# Reshaping a Nanobody Against an AbrB/MazE/SpoVT Family Protein

The target is a bacterial protein containing an AbrB/MazE/SpoVT family DNA-binding domain. The site addressed here comprises several helical segments and a connecting loop. The binder was a 118-residue nanobody, numbered sequentially along its chain.

Target sequence: MKNEFEDDLIIVPVPPLVAVLLNLEKKKGSSLTEGEVLEARDNAVCIALPKGVCDAIAESRGYNDIDPERAWEEWVEIRSSLQAGSDS

Starting nanobody: QVQLVESGGGLVQPGGSLRLSCAASGFSIRFYRFNWYRQVPGQGLEWVTSINGVGNSDYADSVKGRFTVSRDNPKSTVSLQMNSLKPEDTGVYYCMAEFLLIPEHKHWGQGTQVTVSS

Here is the predicted structure of the unmutated complex.
């Protein structure tokens, strides 16, 4: 008999992938390539958490992380907003 | 180009309602906390409300129970529903977006005038 509650585990990066990418780009000093983003995703340290715990973590930090299945696309969106600058 | 544009301001009688909108373009809003500030005549800039990337909100005591902030990430908009308006709510309302991972990275709108007068 399968335990349906164990099927609720979600594999998530720790720390969040968005934070990993921000740090990598800061250390590099220039824009990350698609290959670098995907490599960082593939090498991310991950843990398995129940969905409810994942939701609670997102609530506490105030945002949801990048979807690993769309890591490059979502990173490009974030970088473009940061490259457009900020008000003084 | 990154831009925030507020709209929905106007002249309204005390007790009335207005709905302000903050339309974002040129960036994904999901990692940003949005704030509403107001410039009240004769006073400094006053914080009104905030809403974070997952939709949790907080309000200044002076507007709690009368104002409701909301966001629609797919439409890249943040809205402020203002009910039971009072003359002291008169001012220029600004929306401001700050990046949650780098709070110094901020975008400001140009403001929309709200006038509550009989």
């Amino acid at each position: 008999m399968k335990n349906e509650f164990e099927d609720d585990l979600i594999i998530v990066p720790v720390p969040p992938l968005v934070a990993v990418l921000l740090n990598l780009e800061k250390k590099k000093g220039s824009s990350l390539t698609e290959g670098e983003v995907l490599e960082a995703r593939d090498n991310a340290v991950c843990i398995a958490l129940p969905k409810g715990v994942c939701d609670a973590i997102a609530e506490s930090r105030g945002y949801n992380d990048i979807d690993p299945e769309r890591a490059w696309e979502e990173w490009v969106e974030i970088r473009s907003s940061l490259q457009a600058g900020s008000d003084s | 180009q990154v831009q925030l544009v507020e709209s929905g301001g106007g002249l309204v009688q005390p007790g009335g309602s207005l709905r302000l909108s903050c339309a974002a373009s040129g960036f994904s809003i999901r990692f940003y906390r949005f704030n509403w500030y107001r410039q009240v005549p004769g006073q400094g800039l006053e914080w009104v409300t905030s809403i974070n990337g997952v939709g949790n909100s907080d309000y200044a005591d002076s507007v709690k129970g009368r104002f409701t902030v909301s966001r629609d990430n797919p439409k890249s908009t943040v809205s402020l529903q203002m009910n039971s308006l009072k003359p002291e709510d008169t001012g220029v309302y600004y929306c401001m977006a700050e990046f949650l991972l780098i709070p110094e990275h901020k975008h400001w709108g140009q403001g929309t005038q709200v006038t509550v007068s009989s």

All structures and outcomes below are computational predictions, and none came from an assay. Each step applied one or more swaps to the incumbent, the best design up to that point.

## Step 1: R30K

Regarding the target, the R30K variant was a better predicted binder than the starting design. In CDR1, R30 had formed a salt bridge with target E74 and hydrogen bonds to the backbone of target N64 and D65. Lysine preserved the charge, the bridge and the D65 bond, and rested against N64. These contacts did not explain the gain, but K30 was carried forward.

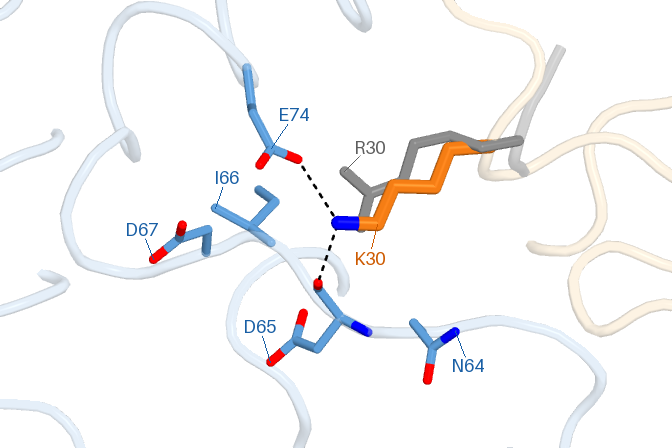
R30K is shown with target N64, D65 and E74, with the old side chain gray, the new one orange and target residues blue. In every panel, a dashed line is a polar contact in that particular model; the text counts only contacts that most of the models share.

## Step 2: S28T/K30G/F31L

In the S28T/K30G/F31L variant, predicted recognition of the target was poorer. T28 sat closer to target E77, but glycine surrendered the salt bridge and backbone hydrogen bond. F31 had touched target V18, Y63, D65, I66 and I78, whereas leucine retained only Y63 and I78. Either CDR1 loss could have been responsible.

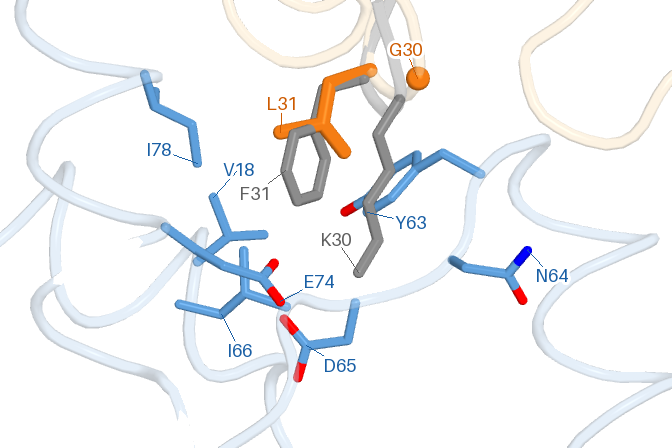
F31L and K30G are shown with target V18, Y63, D65, E74 and I78.

## Step 3: F27W/F31Y/Y32L

Compared with the incumbent, F27W/F31Y/Y32L produced far looser predicted binding. W27 met target A84 instead of S81. Y31 hydrogen-bonded to target E74 but kept only I78 of its former neighbors, and L32 lost the tyrosine's hydrogen bond to S81. Binder K30 and V54 also lost bonds to the target backbone, which new contacts elsewhere apparently could not offset.

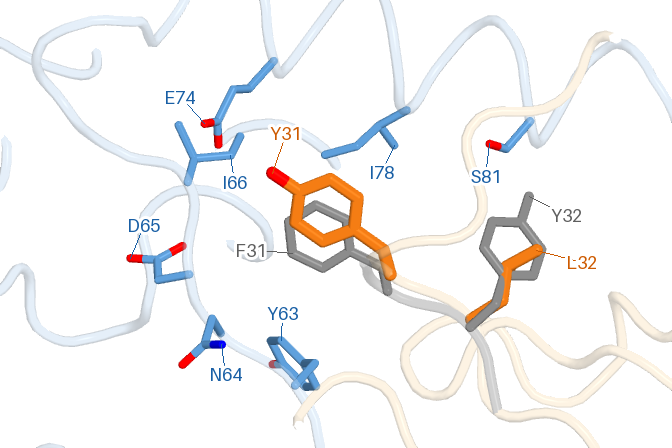
F31Y and Y32L are shown with target Y63, E74, I78 and S81.

## Step 4: F31S/Y32Q

The F31S/Y32Q variant was predicted to be a much worse binder than the incumbent, and it could not be placed reliably on the target. Both CDR1 rings had been replaced by smaller polar groups, which probably left the nonpolar surface around target V18 and I78 uncovered.

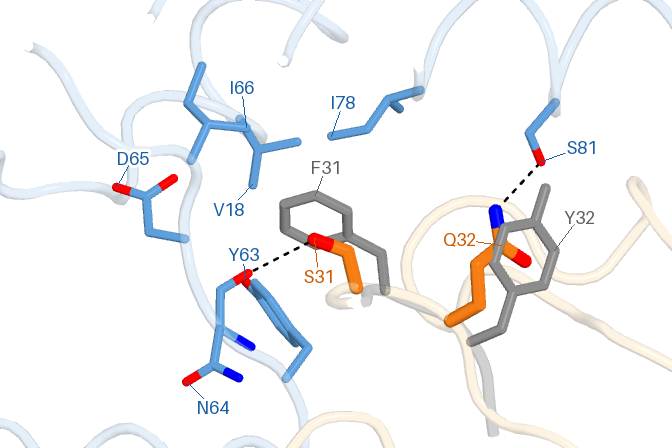
F31S and Y32Q are shown with target V18, Y63, I78 and S81.

## Step 5: G53A/V54Y/L100I

With G53A/V54Y/L100I, predicted recognition improved. In CDR2, both positions kept their backbone hydrogen bonds to target G62, and A53 added contact with target Y63. Y54 gave up Y63, retained A58 and reached E59 and N64. In CDR3, I100 lay against Y63 as leucine had. Broader coverage may have helped, although no swap was isolated. All three entered the incumbent.

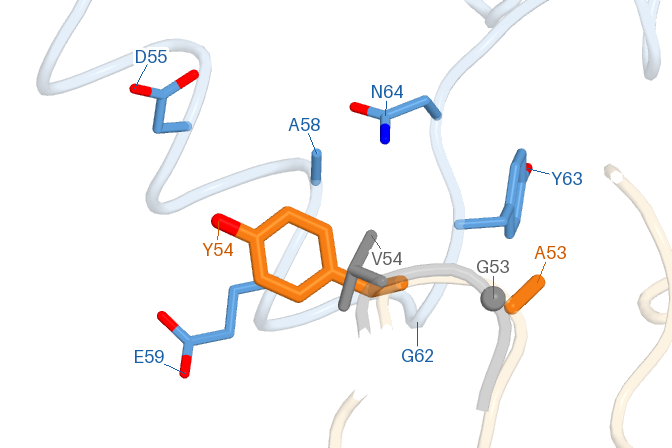
V54Y and G53A are shown with target A58, E59, G62, Y63 and N64.

## Step 6: F31K

F31K, set against the incumbent, gave far looser predicted binding and no dependable model of the complex. A flexible, charged side chain had replaced the ring that lay against target V18, I66 and I78. This lone swap suggested that the patch needed nonpolar cover, despite the acidic residues nearby.

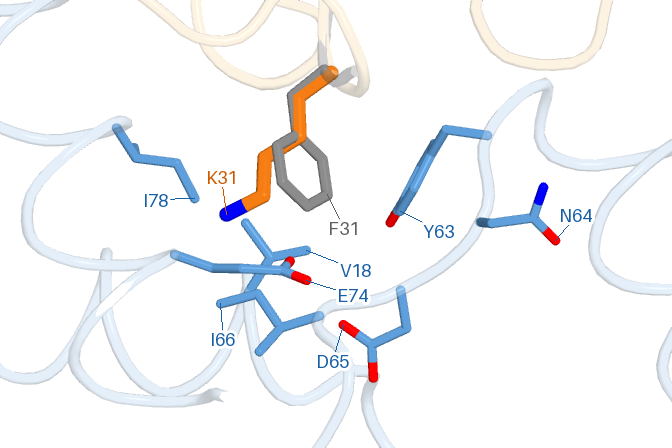
F31K, laid onto the earlier design's pose, is shown with target V18, I66, E74 and I78.

## Step 7: Y32R/Y54W/I100Q

The Y32R/Y54W/I100Q variant was a far worse predicted binder, and its position on the target was uncertain. The swaps removed the tyrosine bonded to target S81, enlarged the ring beside A58 and put a polar group where isoleucine had met Y63. Their effects could not be separated.

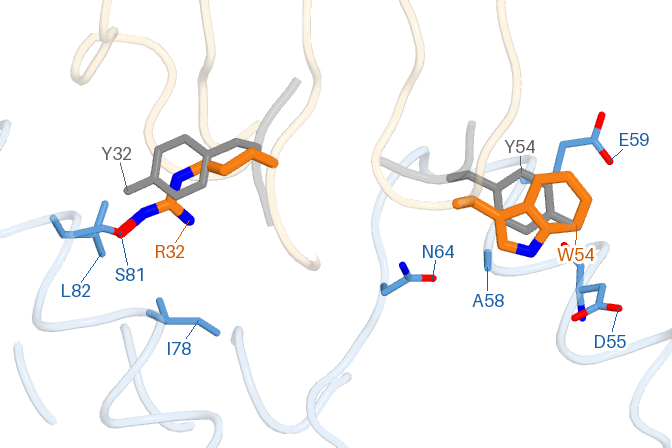
Y54W and Y32R are shown with target A58, E59, N64 and S81.

## Step 8: F99M/I100F

In the F99M/I100F variant, predicted recognition was much poorer. F99 of CDR3 had spanned target L22, I78 and L82, but methionine touched only I78. F100 still met target Y63. The reduced reach at position 99 was a plausible cause, though the extra bulk at 100 may have contributed.

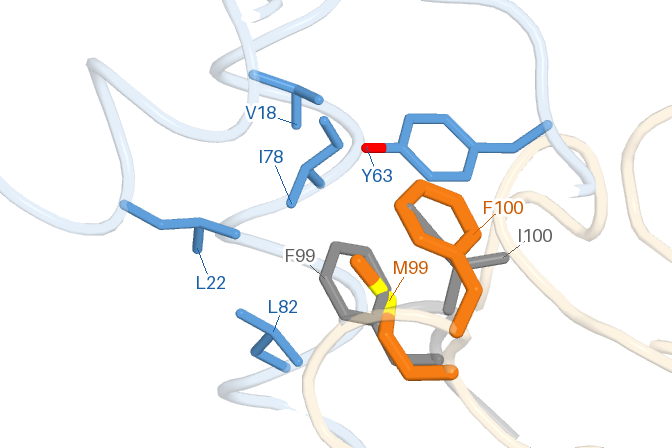
F99M and I100F are shown with target L22, Y63, I78 and L82.

## Step 9: L101I

L101I produced far looser predicted binding than the incumbent, with no reliable docking. L101 of CDR3 had nestled among target V18, A19, L22 and Y63. Isoleucine is the same size but branches closer to the backbone, so shape probably mattered here as well as hydrophobicity.

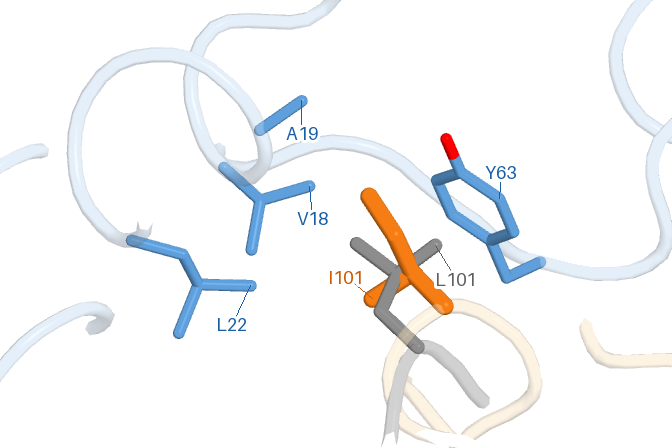
L101I is shown with target V18, A19, L22 and Y63.

## Step 10: F99Q/I100E

The F99Q/I100E variant was predicted to bind much worse than the incumbent, and its orientation remained unresolved. An amide and a carboxylate had replaced nonpolar groups facing target L22, Y63, I78 and L82. Burying polar groups there would be expected to cost hydration with little return.

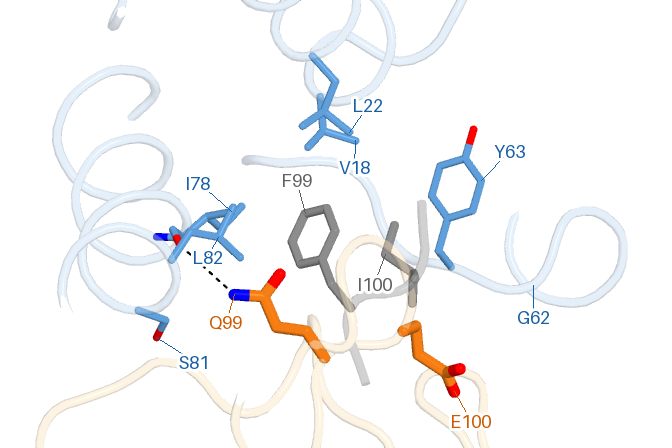
F99Q and I100E are shown with target L22, Y63, I78 and L82.

## Step 11: Y32F/Y54D

With Y32F/Y54D, predicted recognition fell sharply. Lacking a hydroxyl, F32 could not hydrogen-bond to target S81. D54 kept the backbone bond to target G62 and touched Y63, but lost A58, E59 and N64, and its charge may have suited this acidic region poorly. Binder N56 and K30 also lost hydrogen bonds to E59 and D65, respectively.

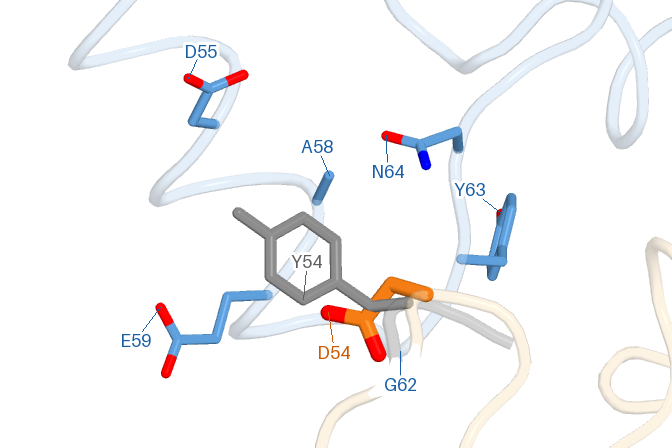
Y54D is shown with target D55, A58, E59, G62 and N64.

## Step 12: Y54K

Y54K gave looser predicted binding than the incumbent. Lysine retained the tyrosine's partners, touched target Y63 and hydrogen-bonded to N64. However, binder K30 lost its bond to target D65, and binder F31 left target V18. The local gains seemed to come at the expense of CDR1.

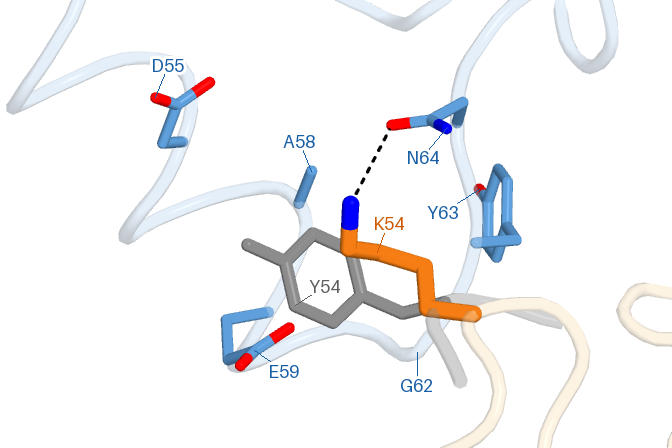
Y54K is shown with target A58, E59, G62, Y63 and N64.

## Step 13: L101Y

The L101Y variant was a far worse predicted binder. Tyrosine kept target V18 and Y63 and reached I78, but lost A19 and L22. The nanobody shifted, gaining some contacts but breaking the links from its K30 to target D65 and E74. The larger ring apparently did not fit the leucine's space.

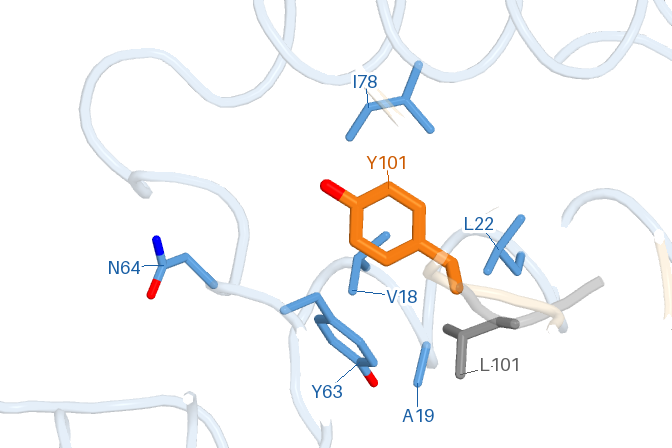
L101Y is shown with target V18, A19, L22, Y63 and I78.

## Step 14: F27Q/H105V

In the F27Q/H105V variant, predicted recognition was better. In CDR1, F27 had leaned on target S81, whereas glutamine only grazed E77, S80 and S81. In CDR3, V105 kept contact with target L82 but lost the histidine's hydrogen bond to the S81 backbone. Valine may have suited the nonpolar L82, although the contacts offered no clear explanation. Both swaps joined the incumbent.

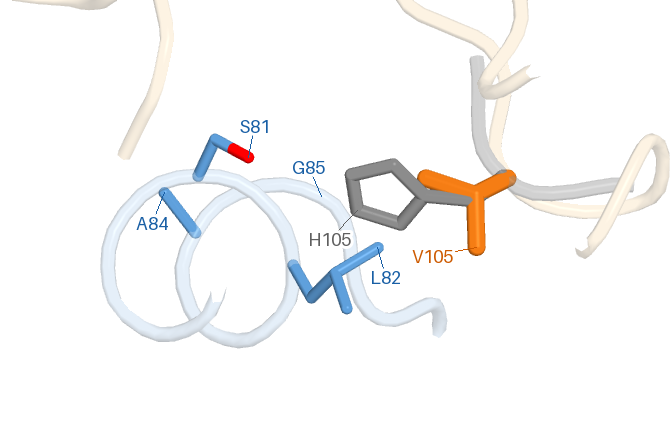
H105V is shown with target S81 and L82.

## Step 15: F99I

F99I produced far looser predicted binding, and no trustworthy arrangement emerged. Isoleucine remained hydrophobic, but it probably lacked the reach and flat face that let phenylalanine span target L22, I78 and L82.

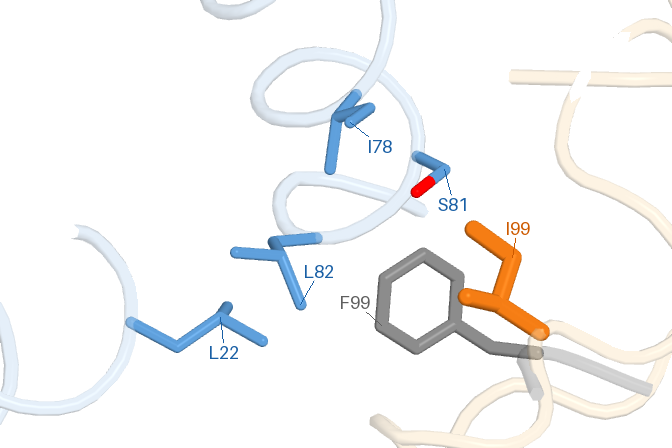
F99I is shown with target L22, I78 and L82.

## Step 16: F31Q/I102Q

The F31Q/I102Q variant was predicted to be a much worse binder and could not be positioned with confidence. I102 of CDR3 had only brushed target L22, so losing the extensive nonpolar contacts of F31 was the likelier cause, consistent with F31K.

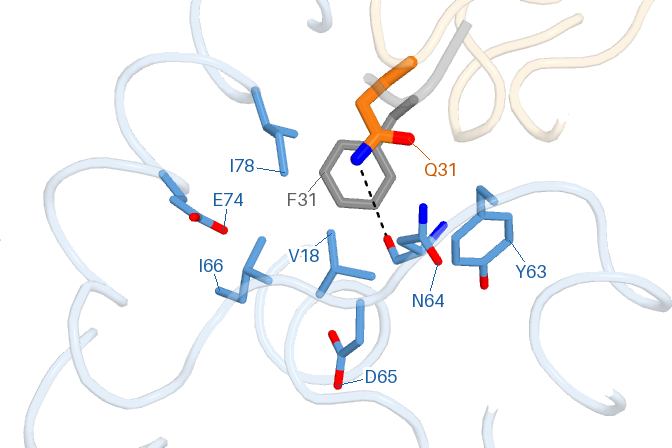
F31Q is shown with target V18, Y63, I66 and I78.

## Step 17: S28D/I102F

With S28D/I102F, predicted recognition was far poorer. S28 had rested against target E77, and aspartate put a like charge beside it. F102 made firmer contact with target L22, but binder L101 lost target V18. Repulsion, disturbed CDR3 packing or both could have accounted for the decline.

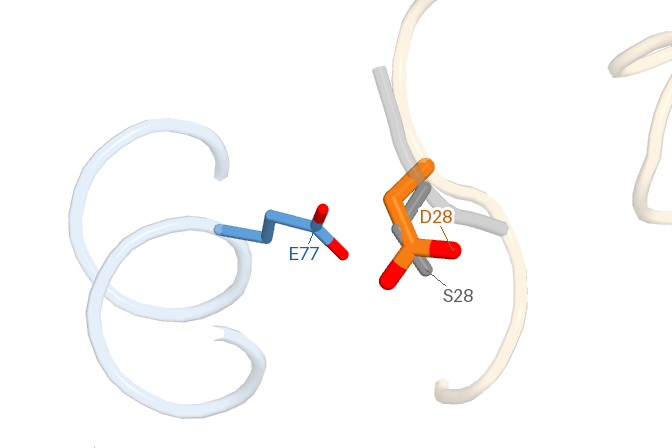
S28D is shown with target E77.

## Step 18: H107L

H107L gave predicted binding about equivalent to the incumbent's. At the end of CDR3, histidine had skimmed target S81, and leucine skimmed G85 instead. The position appeared peripheral, and the swap was not retained.

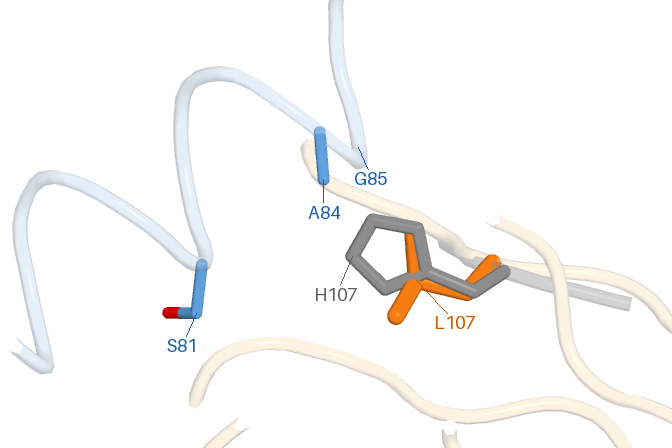
H107L is shown with target S81, A84 and G85.

## The resulting design

The best design was F27Q/R30K/G53A/V54Y/L100I/H105V, reached at step 14. Its interface was modelled with confidence, and it was predicted to bind far better than the starting nanobody.

Final sequence: QVQLVESGGGLVQPGGSLRLSCAASGQSIKFYRFNWYRQVPGQGLEWVTSINAYGNSDYADSVKGRFTVSRDNPKSTVSLQMNSLKPEDTGVYYCMAEFILIPEVKHWGQGTQVTVSS

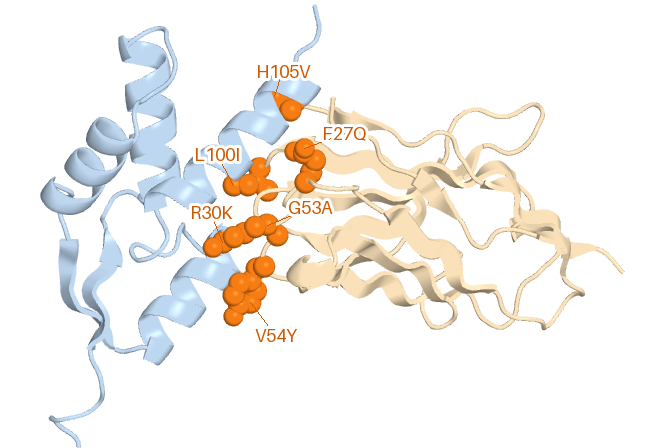
The final complex is shown with the target pale blue, the binder pale orange and side chains that differ from the start as orange spheres.

## What this target wants from a binder

The predictions favored a closely fitted nonpolar core, with binder F31, F99 and L101 covering target V18, L22, Y63, I66, I78 and L82. Every variant that altered one of these binder positions fared worse, even with hydrophobic replacements.

Around that core, they favored binder K30 pairing with target E74, Y32 hydrogen-bonding to S81, and the backbone of A53 and Y54 bonding to G62. Aliphatic residues at binder positions 100 and 105, facing target Y63 and L82, accompanied gains but were never tested alone. Positions 27 and 107 appeared more permissive.

The predictions argued against polar or reshaped side chains in the core, charged replacements for Y54 and, more tentatively, an acidic residue beside target E77.